Designing a minibinder against a Kutzneria peptide chaperone

The target's only tryptophan sat on a short strand in the binding site, where it offered both a backbone to pair with and a large ring to rest against. The target was the HPr-rel-A system PqqD family peptide chaperone from Kutzneria, and the binder was a 91-residue minibinder.

Target sequence: MAKVQLDIPSYDRGIGLVSAWPDNYRLTVSVGADGKVSVVGDPAGLTGLAVQLLALAQPGVPTGAHEDLDDFLLVLDEGSAPLRLERA

Starting binder sequence: MIEFISREDKGDSMIVKVRVDGIIYTIYKENITEEPDGYYDADVYVEREDGEEDYVLVRLYYDEVFGLYKLELSFVDEDDYTLKSPYSFYI

Co-folded model of the target and the binder:
């Protein structure tokens, strides 16, 4: 059994969610011709994505809360397809 | 570590201060050009006496779910865009 300890930004109704990524990571999202989505990252990039997902899963986060990940700000590596994470 | 400091509204514009790793940055909304594809560039002034400026990619938009603006920043090395430090928070 493997355990991982992660610092998840706490949801606060007054300030919402804070997002921060490691200073140096690789994370790419691509969509193949058949529609298959591939997410490729180094350990830091994959961990960063996991943290974003866990942050949205916290109790009290409202429906419709989301993170838009794209290569405009280089959150995803250049050339990536945009990816939206959204709380239902 | 990023910390929101203040938001000052001035008519249709906005002045935002944040602290990133101990350094205070001032972001002026009037310096951010809204593009149809959603990307912008902005100068960010360091409030230290030396007057330094860092290159930061900035995106600002209103998030209806939280009722707040969302400010997205990515500190990028001008010579190597693979060296990046992205942040986001609500203001």
């Amino acid at each position: 059994m493997a355990k991982v300890q992660l610092d998840i930004p706490s949801y606060d109704r007054g300030i919402g969610l804070v997002s921060a990524w490691p200073d140096n990571y690789r994370l790419t999202v691509s969509v193949g011709a058949d529609g298959k989505v591939s997410v490729v990252g180094d350990p830091a990039g994959l961990t960063g994505l996991a943290v974003q997902l866990l942050a949205l899963a916290q109790p009290g986060v409202p429906t419709g809360a989301h993170e838009d990940l794209d290569d405009f700000l280089l959150v995803l590596d250049e050339g990536s397809a945009p990816l939206r994470l959204e709380r239902a | 570590m990023i910390e929101f400091i203040s938001r000052e509204d001035k008519g249709d514009s906005m002045i935002v201060k944040v602290r990133v790793d101990g350094i205070i940055y001032t972001i002026y909304k009037e310096n951010i050009t809204e593009e149809p594809d959603g990307y912008y560039d902005a100068d960010v002034y360091v409030e230290r006496e030396d007057g330094e400026e860092d290159y930061v990619l900035v995106r600002l938009y209103y998030d209806e779910v939280f009722g707040l603006y969302k400010l997205e920043l990515s500190f990028v090395d001008e010579d190597d865009y693979t060296l990046k430090s992205p942040y986001s928070f609500y203001i």

All structures and binding effects here were computed rather than measured, and the predictions could be mistaken.

At the start, the binder's strand 8 paired with that tryptophan, Trp21, and with nearby target Ser19. Binder strands 6 and 7 covered a target loop bearing Phe72, Leu73 and Leu74, while a binder loop set Phe66 among target Tyr11, Gly16, Pro62 and Ala65. A script chose the substitutions, and each design was built from the running best and compared with it.

1. The binder with L68K was predicted to outbind the starting design. On binder strand 7, Leu68 had only grazed target Gly14, whereas lysine donated a hydrogen bond to its backbone. A glycine offers little but backbone, so a long side chain with a polar tip probably suited this spot better. L68K was carried forward.

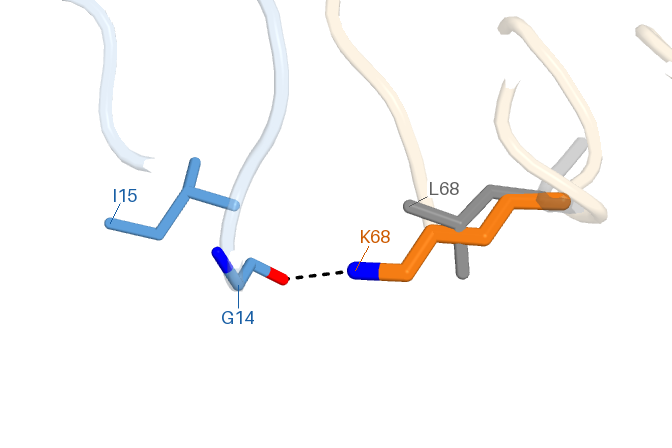
L68K beside target Gly14 and Ile15, with the old side chain in gray, the new one in orange and the target's residues in blue. Each close-up shows one of several predicted models, with close polar atoms joined by dashes; some don't hold up in repeat predictions, and the text doesn't count them.

2. Within the binder, the D41S change did not appreciably alter predicted affinity for the target. Asp41, on binder strand 5, had no steady partner, and serine came to rest against target Phe72. So small a side chain may have covered too little of the ring to matter. The running best stood.

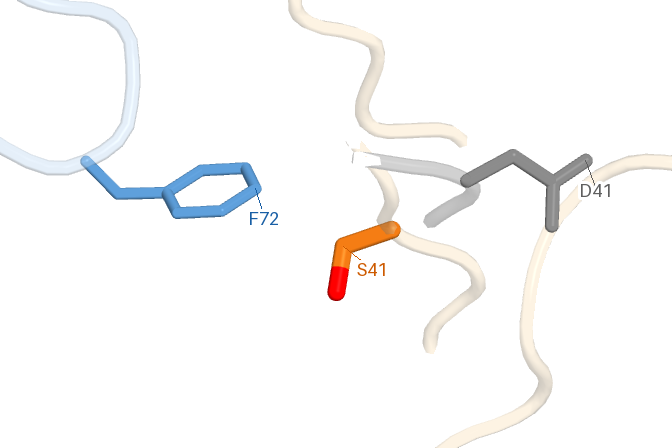
D41S near target Phe72, with the old binder laid onto the new pose.

3. The effect of K84N on modelled binding was detrimental. On binder strand 8, Lys84 had lain along target Tyr25 and Leu74, hydrogen-bonded to the Leu74 backbone and formed a salt bridge with target Asp77. Asparagine lost these contacts and a backbone pairing with target Asp23, which it now only brushed. It presumably lacked the necessary reach and charge, and lysine stayed.

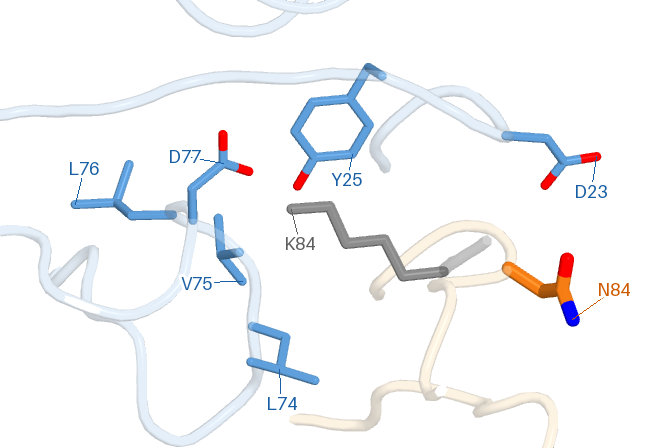
K84N among target Asp23, Tyr25, Leu74 and Asp77.

4. The binder with F89L was computed to outbind the running best. Both side chains, on binder strand 8, only skimmed target Leu17 and Val18. Elsewhere, the backbone of binder Lys84 switched its hydrogen bond from target Asp23 to Asn24. These contacts did not explain the gain. F89L joined L68K in the running best.

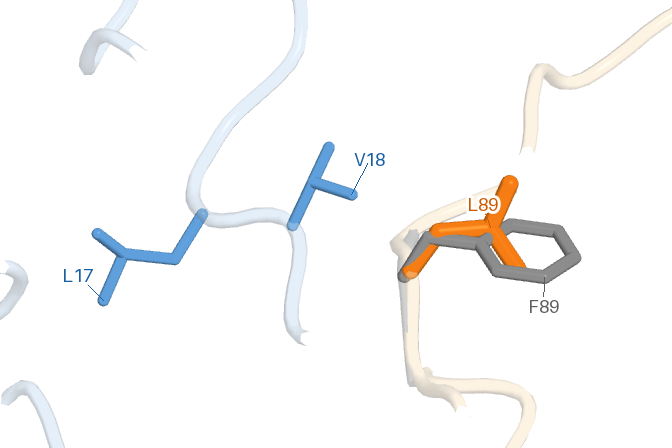
F89L beside target Leu17 and Val18.

5. The D41S change, now made alongside Leu89, again left expected affinity about the same. Binder Ser41 met target Phe72 as before, a reminder that a new contact in a model need not bring a benefit. The substitution was not kept.

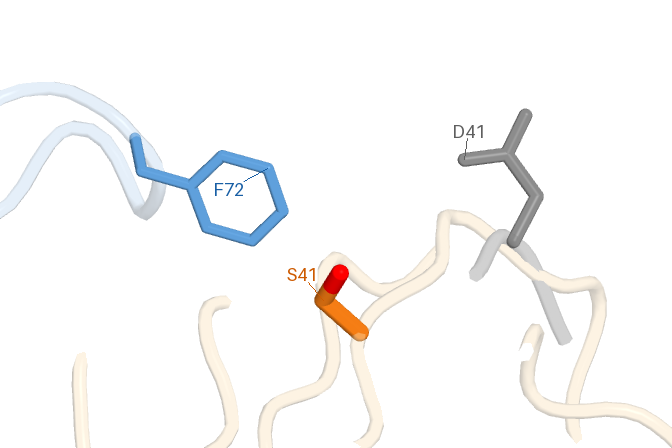
D41S and target Phe72, with the old binder superimposed on the new pose.

6. The predicted effect of Y87F on binding was neutral. On binder strand 8, either ring leaned against target Ala20. The two residues differ only by a hydroxyl group, which apparently added little here. Tyr87 remained in the binder.

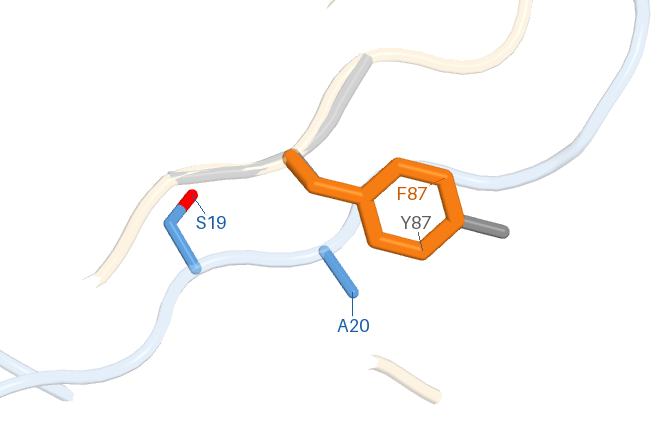
Y87F next to target Ser19 and Ala20.

7. The binder with K70R and V76S was predicted to underperform the running best by a wide margin. Both positions lay on binder strand 7. Arginine kept the lysine's salt bridge with target Glu67, but hydrogen-bonded to the target backbone at Leu17 instead of His66. Serine gave up the valine's hydrophobic contact with target Leu74, and binder Phe66 and Tyr90 both lost touch with target Leu17. Either substitution could have done the damage, and neither was kept.

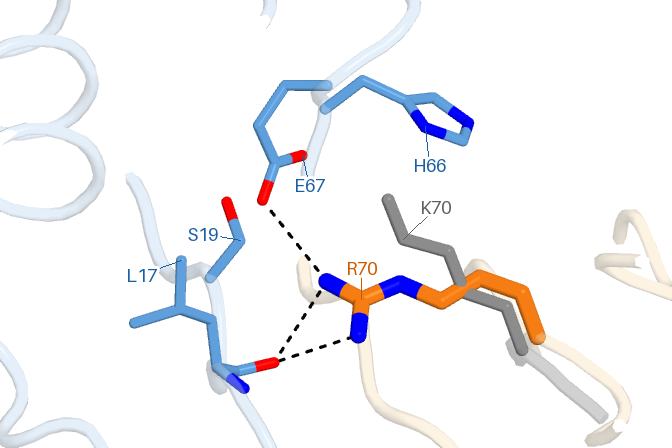
K70R with target Leu17, Ser19, His66 and Glu67.

8. Together, K68L and L89Q sharply decreased the binder's computed affinity. Returning binder position 68 to leucine removed the hydrogen bond to target Gly14, which design 1 suggested was useful. At binder position 89, glutamine pressed against target Val18, perhaps an uncomfortable neighbor for a polar amide. Its share of the loss could not be separated out, and the pair was discarded.

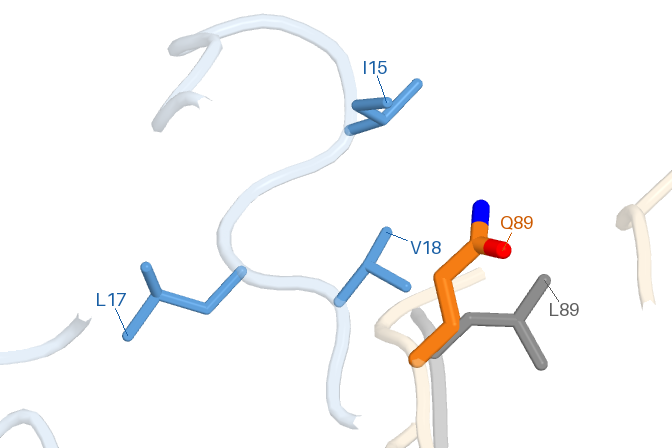
L89Q near target Ile15, Leu17 and Val18.

9. The effect of R59L on modelled binding was neutral. Arg59, on binder strand 6, had formed a salt bridge with target Asp70 and lain against target Leu73. Leucine preserved only the nonpolar contact. The salt bridge may have been worth little, as is common when water competes for the charges. Arginine was retained.

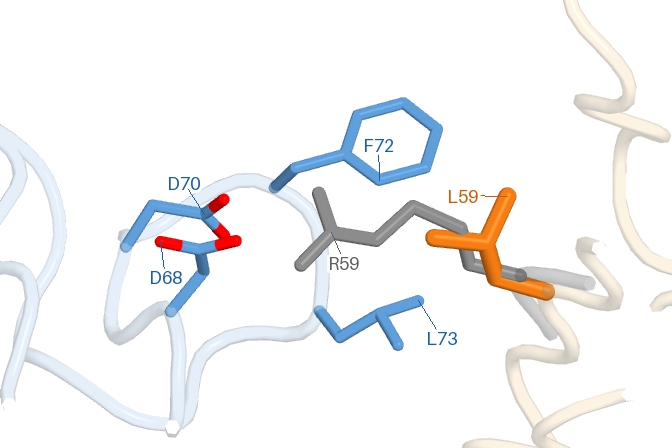
R59L beside target Asp68, Asp70, Phe72 and Leu73.

10. The binder with S74A fell far short of the running best in predicted binding. On binder strand 7, Ser74 had nestled against target Leu73 and hydrogen-bonded to its backbone. With alanine, the binder could not be placed reliably on the target, so no new contacts could be read. Since alanine lacks only the hydroxyl, that hydrogen bond plausibly helped to anchor the target loop. Serine stayed.

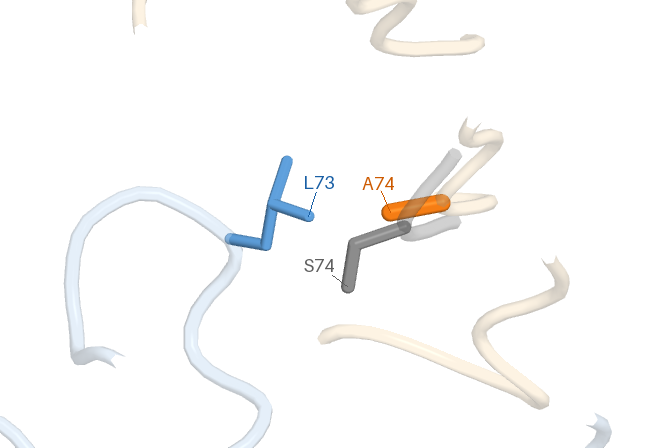
S74A at target Leu73.

11. Within the binder, the P86M change decreased expected affinity for the target. Pro86, on binder strand 8, had fitted against target Trp21, Tyr25 and Val75. Methionine kept the backbone hydrogen bond with Trp21 and still touched Trp21 and Val75, but lost Tyr25, and neighboring contacts shifted. Proline's compact, rigid ring probably fitted this aromatic surface better than a flexible chain, and it was retained.

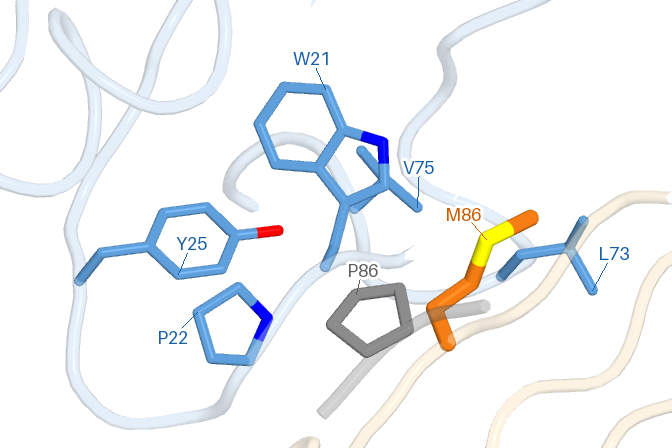
P86M among target Trp21, Tyr25 and Val75.

12. The combined effect of F66I and Y81K on predicted binding was strongly detrimental. Both sat in binder loops. Phe66 had spanned target Tyr11, Gly16, Leu17, Pro62 and Ala65, whereas isoleucine scarcely reached Pro62. Lysine at binder position 81 still met target Leu74, as tyrosine had. The contacts pointed to the missing phenyl ring, although this design did not isolate it. Both substitutions were dropped.

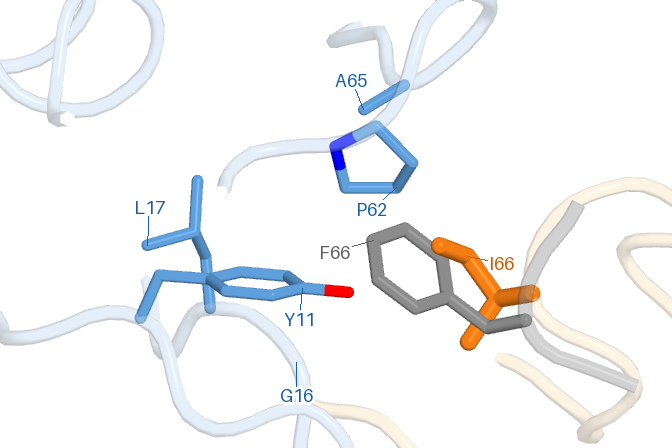
F66I with target Tyr11, Gly16, Leu17, Pro62 and Ala65.

13. The binder with D41M and E49D was predicted to outbind the running best. On binder strand 5, methionine lay against target Phe72, where aspartate had made no lasting contact. Position 49, in a binder loop, had no steady target partner before or after, while binder Arg59 gained a hydrogen bond to the backbone of target Asp68. A long, nonpolar methionine might cover the aromatic ring better than serine had, but the credit belonged to the pair. Both were carried forward.

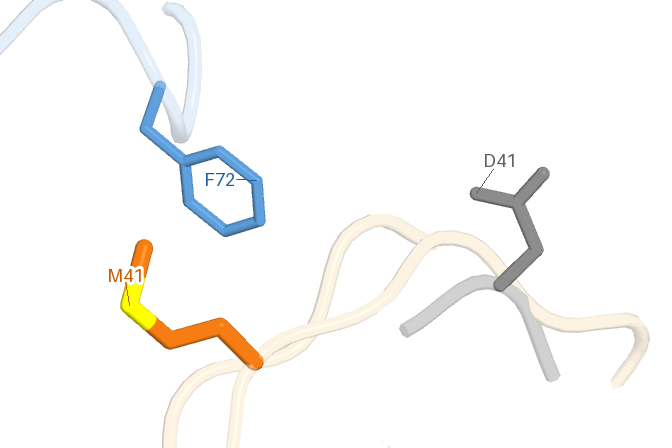
D41M near target Phe72, with the old binder overlaid on the new pose.

14. The L57R and L83K changes left the binder's computed affinity essentially unaltered. On binder strand 6, Arg57 kept the leucine's contacts with target Leu73 and Leu74, and also reached target Phe72 and hydrogen-bonded to its backbone. On binder strand 8, Leu83 had rested on target Asn24, but lysine only glanced off Asp23 and Asn24. A gain and a loss may have cancelled, or both may have been negligible. Neither substitution was adopted.

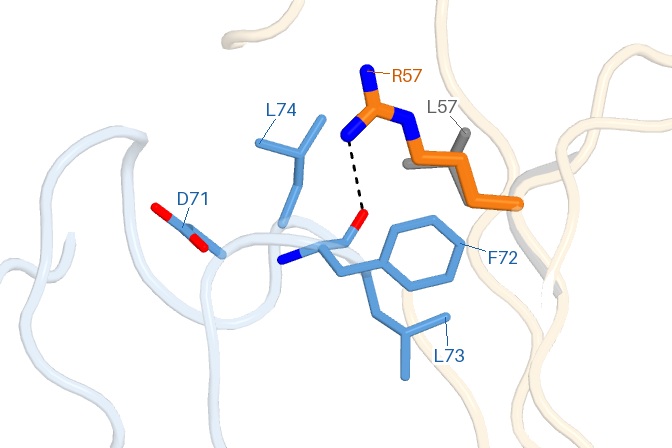
L57R beside target Asp71, Phe72, Leu73 and Leu74.

15. The effect of I91V on expected binding was neutral. This residue ended binder strand 8 and had no stable target contact in either form, so trimming it probably mattered little. The backbone hydrogen bond between binder Lys84 and target Asn24 disappeared without evident cost. The running best was unchanged.

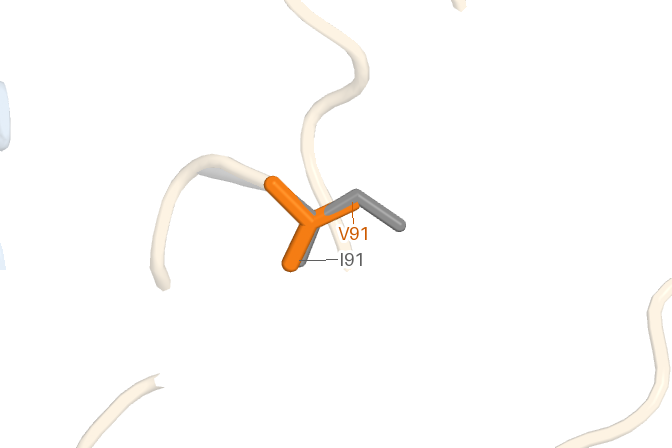
I91V, with no target residue close enough to be drawn.

16. The binder with F66L and L83G greatly underperformed the running best in modelled binding. In the binder loop, Leu66 kept just a faint touch on target Pro62, while Gly83 on binder strand 8 hardly met target Asn24. The resemblance to design 12 suggested that an aliphatic side chain could not replace the broad ring of Phe66, though glycine might also have loosened its strand. The pair was rejected.

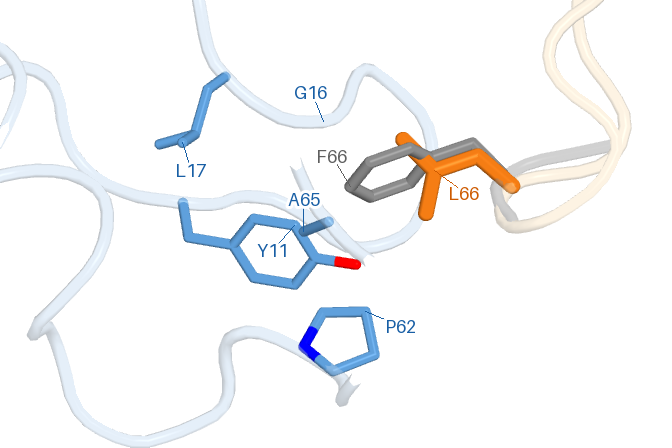
F66L among target Tyr11, Gly16, Leu17, Pro62 and Ala65.

17. Within the binder, the K84M change decreased predicted affinity for the target. Unlike asparagine, methionine preserved this strand 8 position's contacts with target Tyr25 and Leu74. It still lost the salt bridge to target Asp77 and the hydrogen bonds to the target backbone at Leu74 and Asn24. Taken with design 3, this implied that length was not enough and that the charged tip mattered. Lysine stayed.

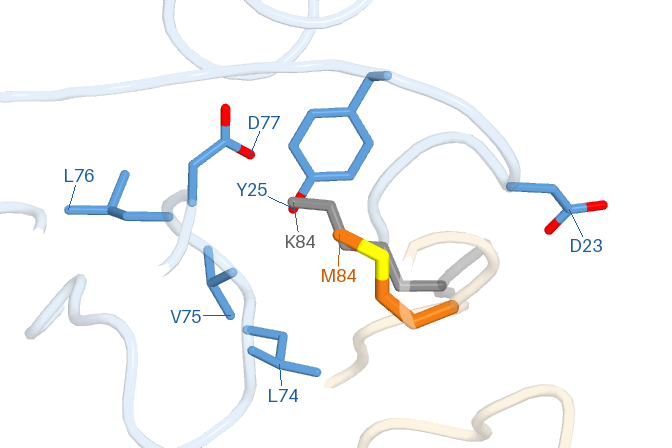
K84M with target Asp23, Tyr25, Leu74 and Asp77.

18. The computed effect of L73V on binding was neutral. The binder's own Leu73, on strand 7, made no steady contact with the target, and neither did valine. Side chains alternate sides along a strand, so with binder Glu72 and Ser74 facing the target, this one likely pointed away. The substitution was not kept.

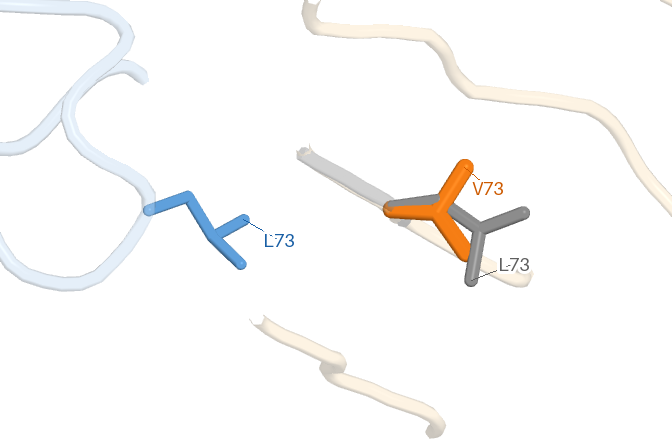
The binder's L73V substitution, shown with the target's Leu73.

19. The binder with Y90L was predicted to underperform the running best. On binder strand 8, Tyr90 had covered target Gly16 and Leu17, whereas leucine only brushed target Ile15 and Gly16. Binder Phe66 also lost Gly16 and Leu17, and binder Lys70 lost its salt bridge with target Glu67. The flat tyrosine ring may have steadied this glycine-rich target loop and the contacts around it. Tyrosine was retained.

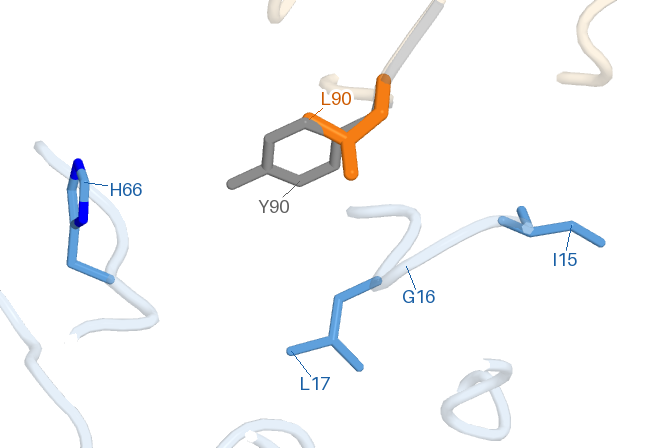
Y90L near target Ile15, Gly16, Leu17 and His66.

The best binder overall was design 13, which carried D41M, E49D, L68K and F89L. It was predicted to bind far better than the starting design, and its interface was modelled with confidence.

Final binder sequence: MIEFISREDKGDSMIVKVRVDGIIYTIYKENITEEPDGYYMADVYVERDDGEEDYVLVRLYYDEVFGKYKLELSFVDEDDYTLKSPYSLYI

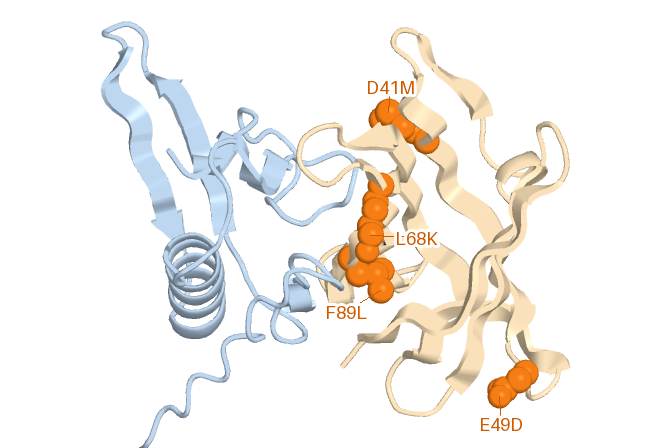
The whole final complex, with the target in pale blue, the binder in pale orange and the side chains that differ from the start as orange spheres.

The predictions favored a binder that paired a strand with target Ser19 and Trp21 and supported it with specific side chains. These were a compact proline at binder position 86 against target Trp21 and Tyr25, a lysine at 84 reaching target Asp77, and an aromatic ring at 90 over target Gly16 and Leu17. They also favored side chains that hydrogen-bonded to the backbone of target loops, above all binder Ser74 at target Leu73, and also binder Lys68 at target Gly14. Leucine was preferred to phenylalanine at binder position 89, for reasons the contacts did not reveal.

With less certainty, because the evidence came from paired substitutions, the predictions favored phenylalanine at binder position 66 between target Tyr11 and Pro62, methionine at 41 over target Phe72, lysine at 70 beside target Glu67 and valine at 76 against target Leu74. Binder positions 59, 73, 87 and 91 tolerated the substitutions tried, as did 57 and 83 when changed together to arginine and lysine. The changes to avoid in the binder were removing the hydroxyl at 74 or the charge at 84, exchanging the proline at 86 for a flexible chain, and replacing the ring at 90, and probably at 66, with a smaller aliphatic side chain.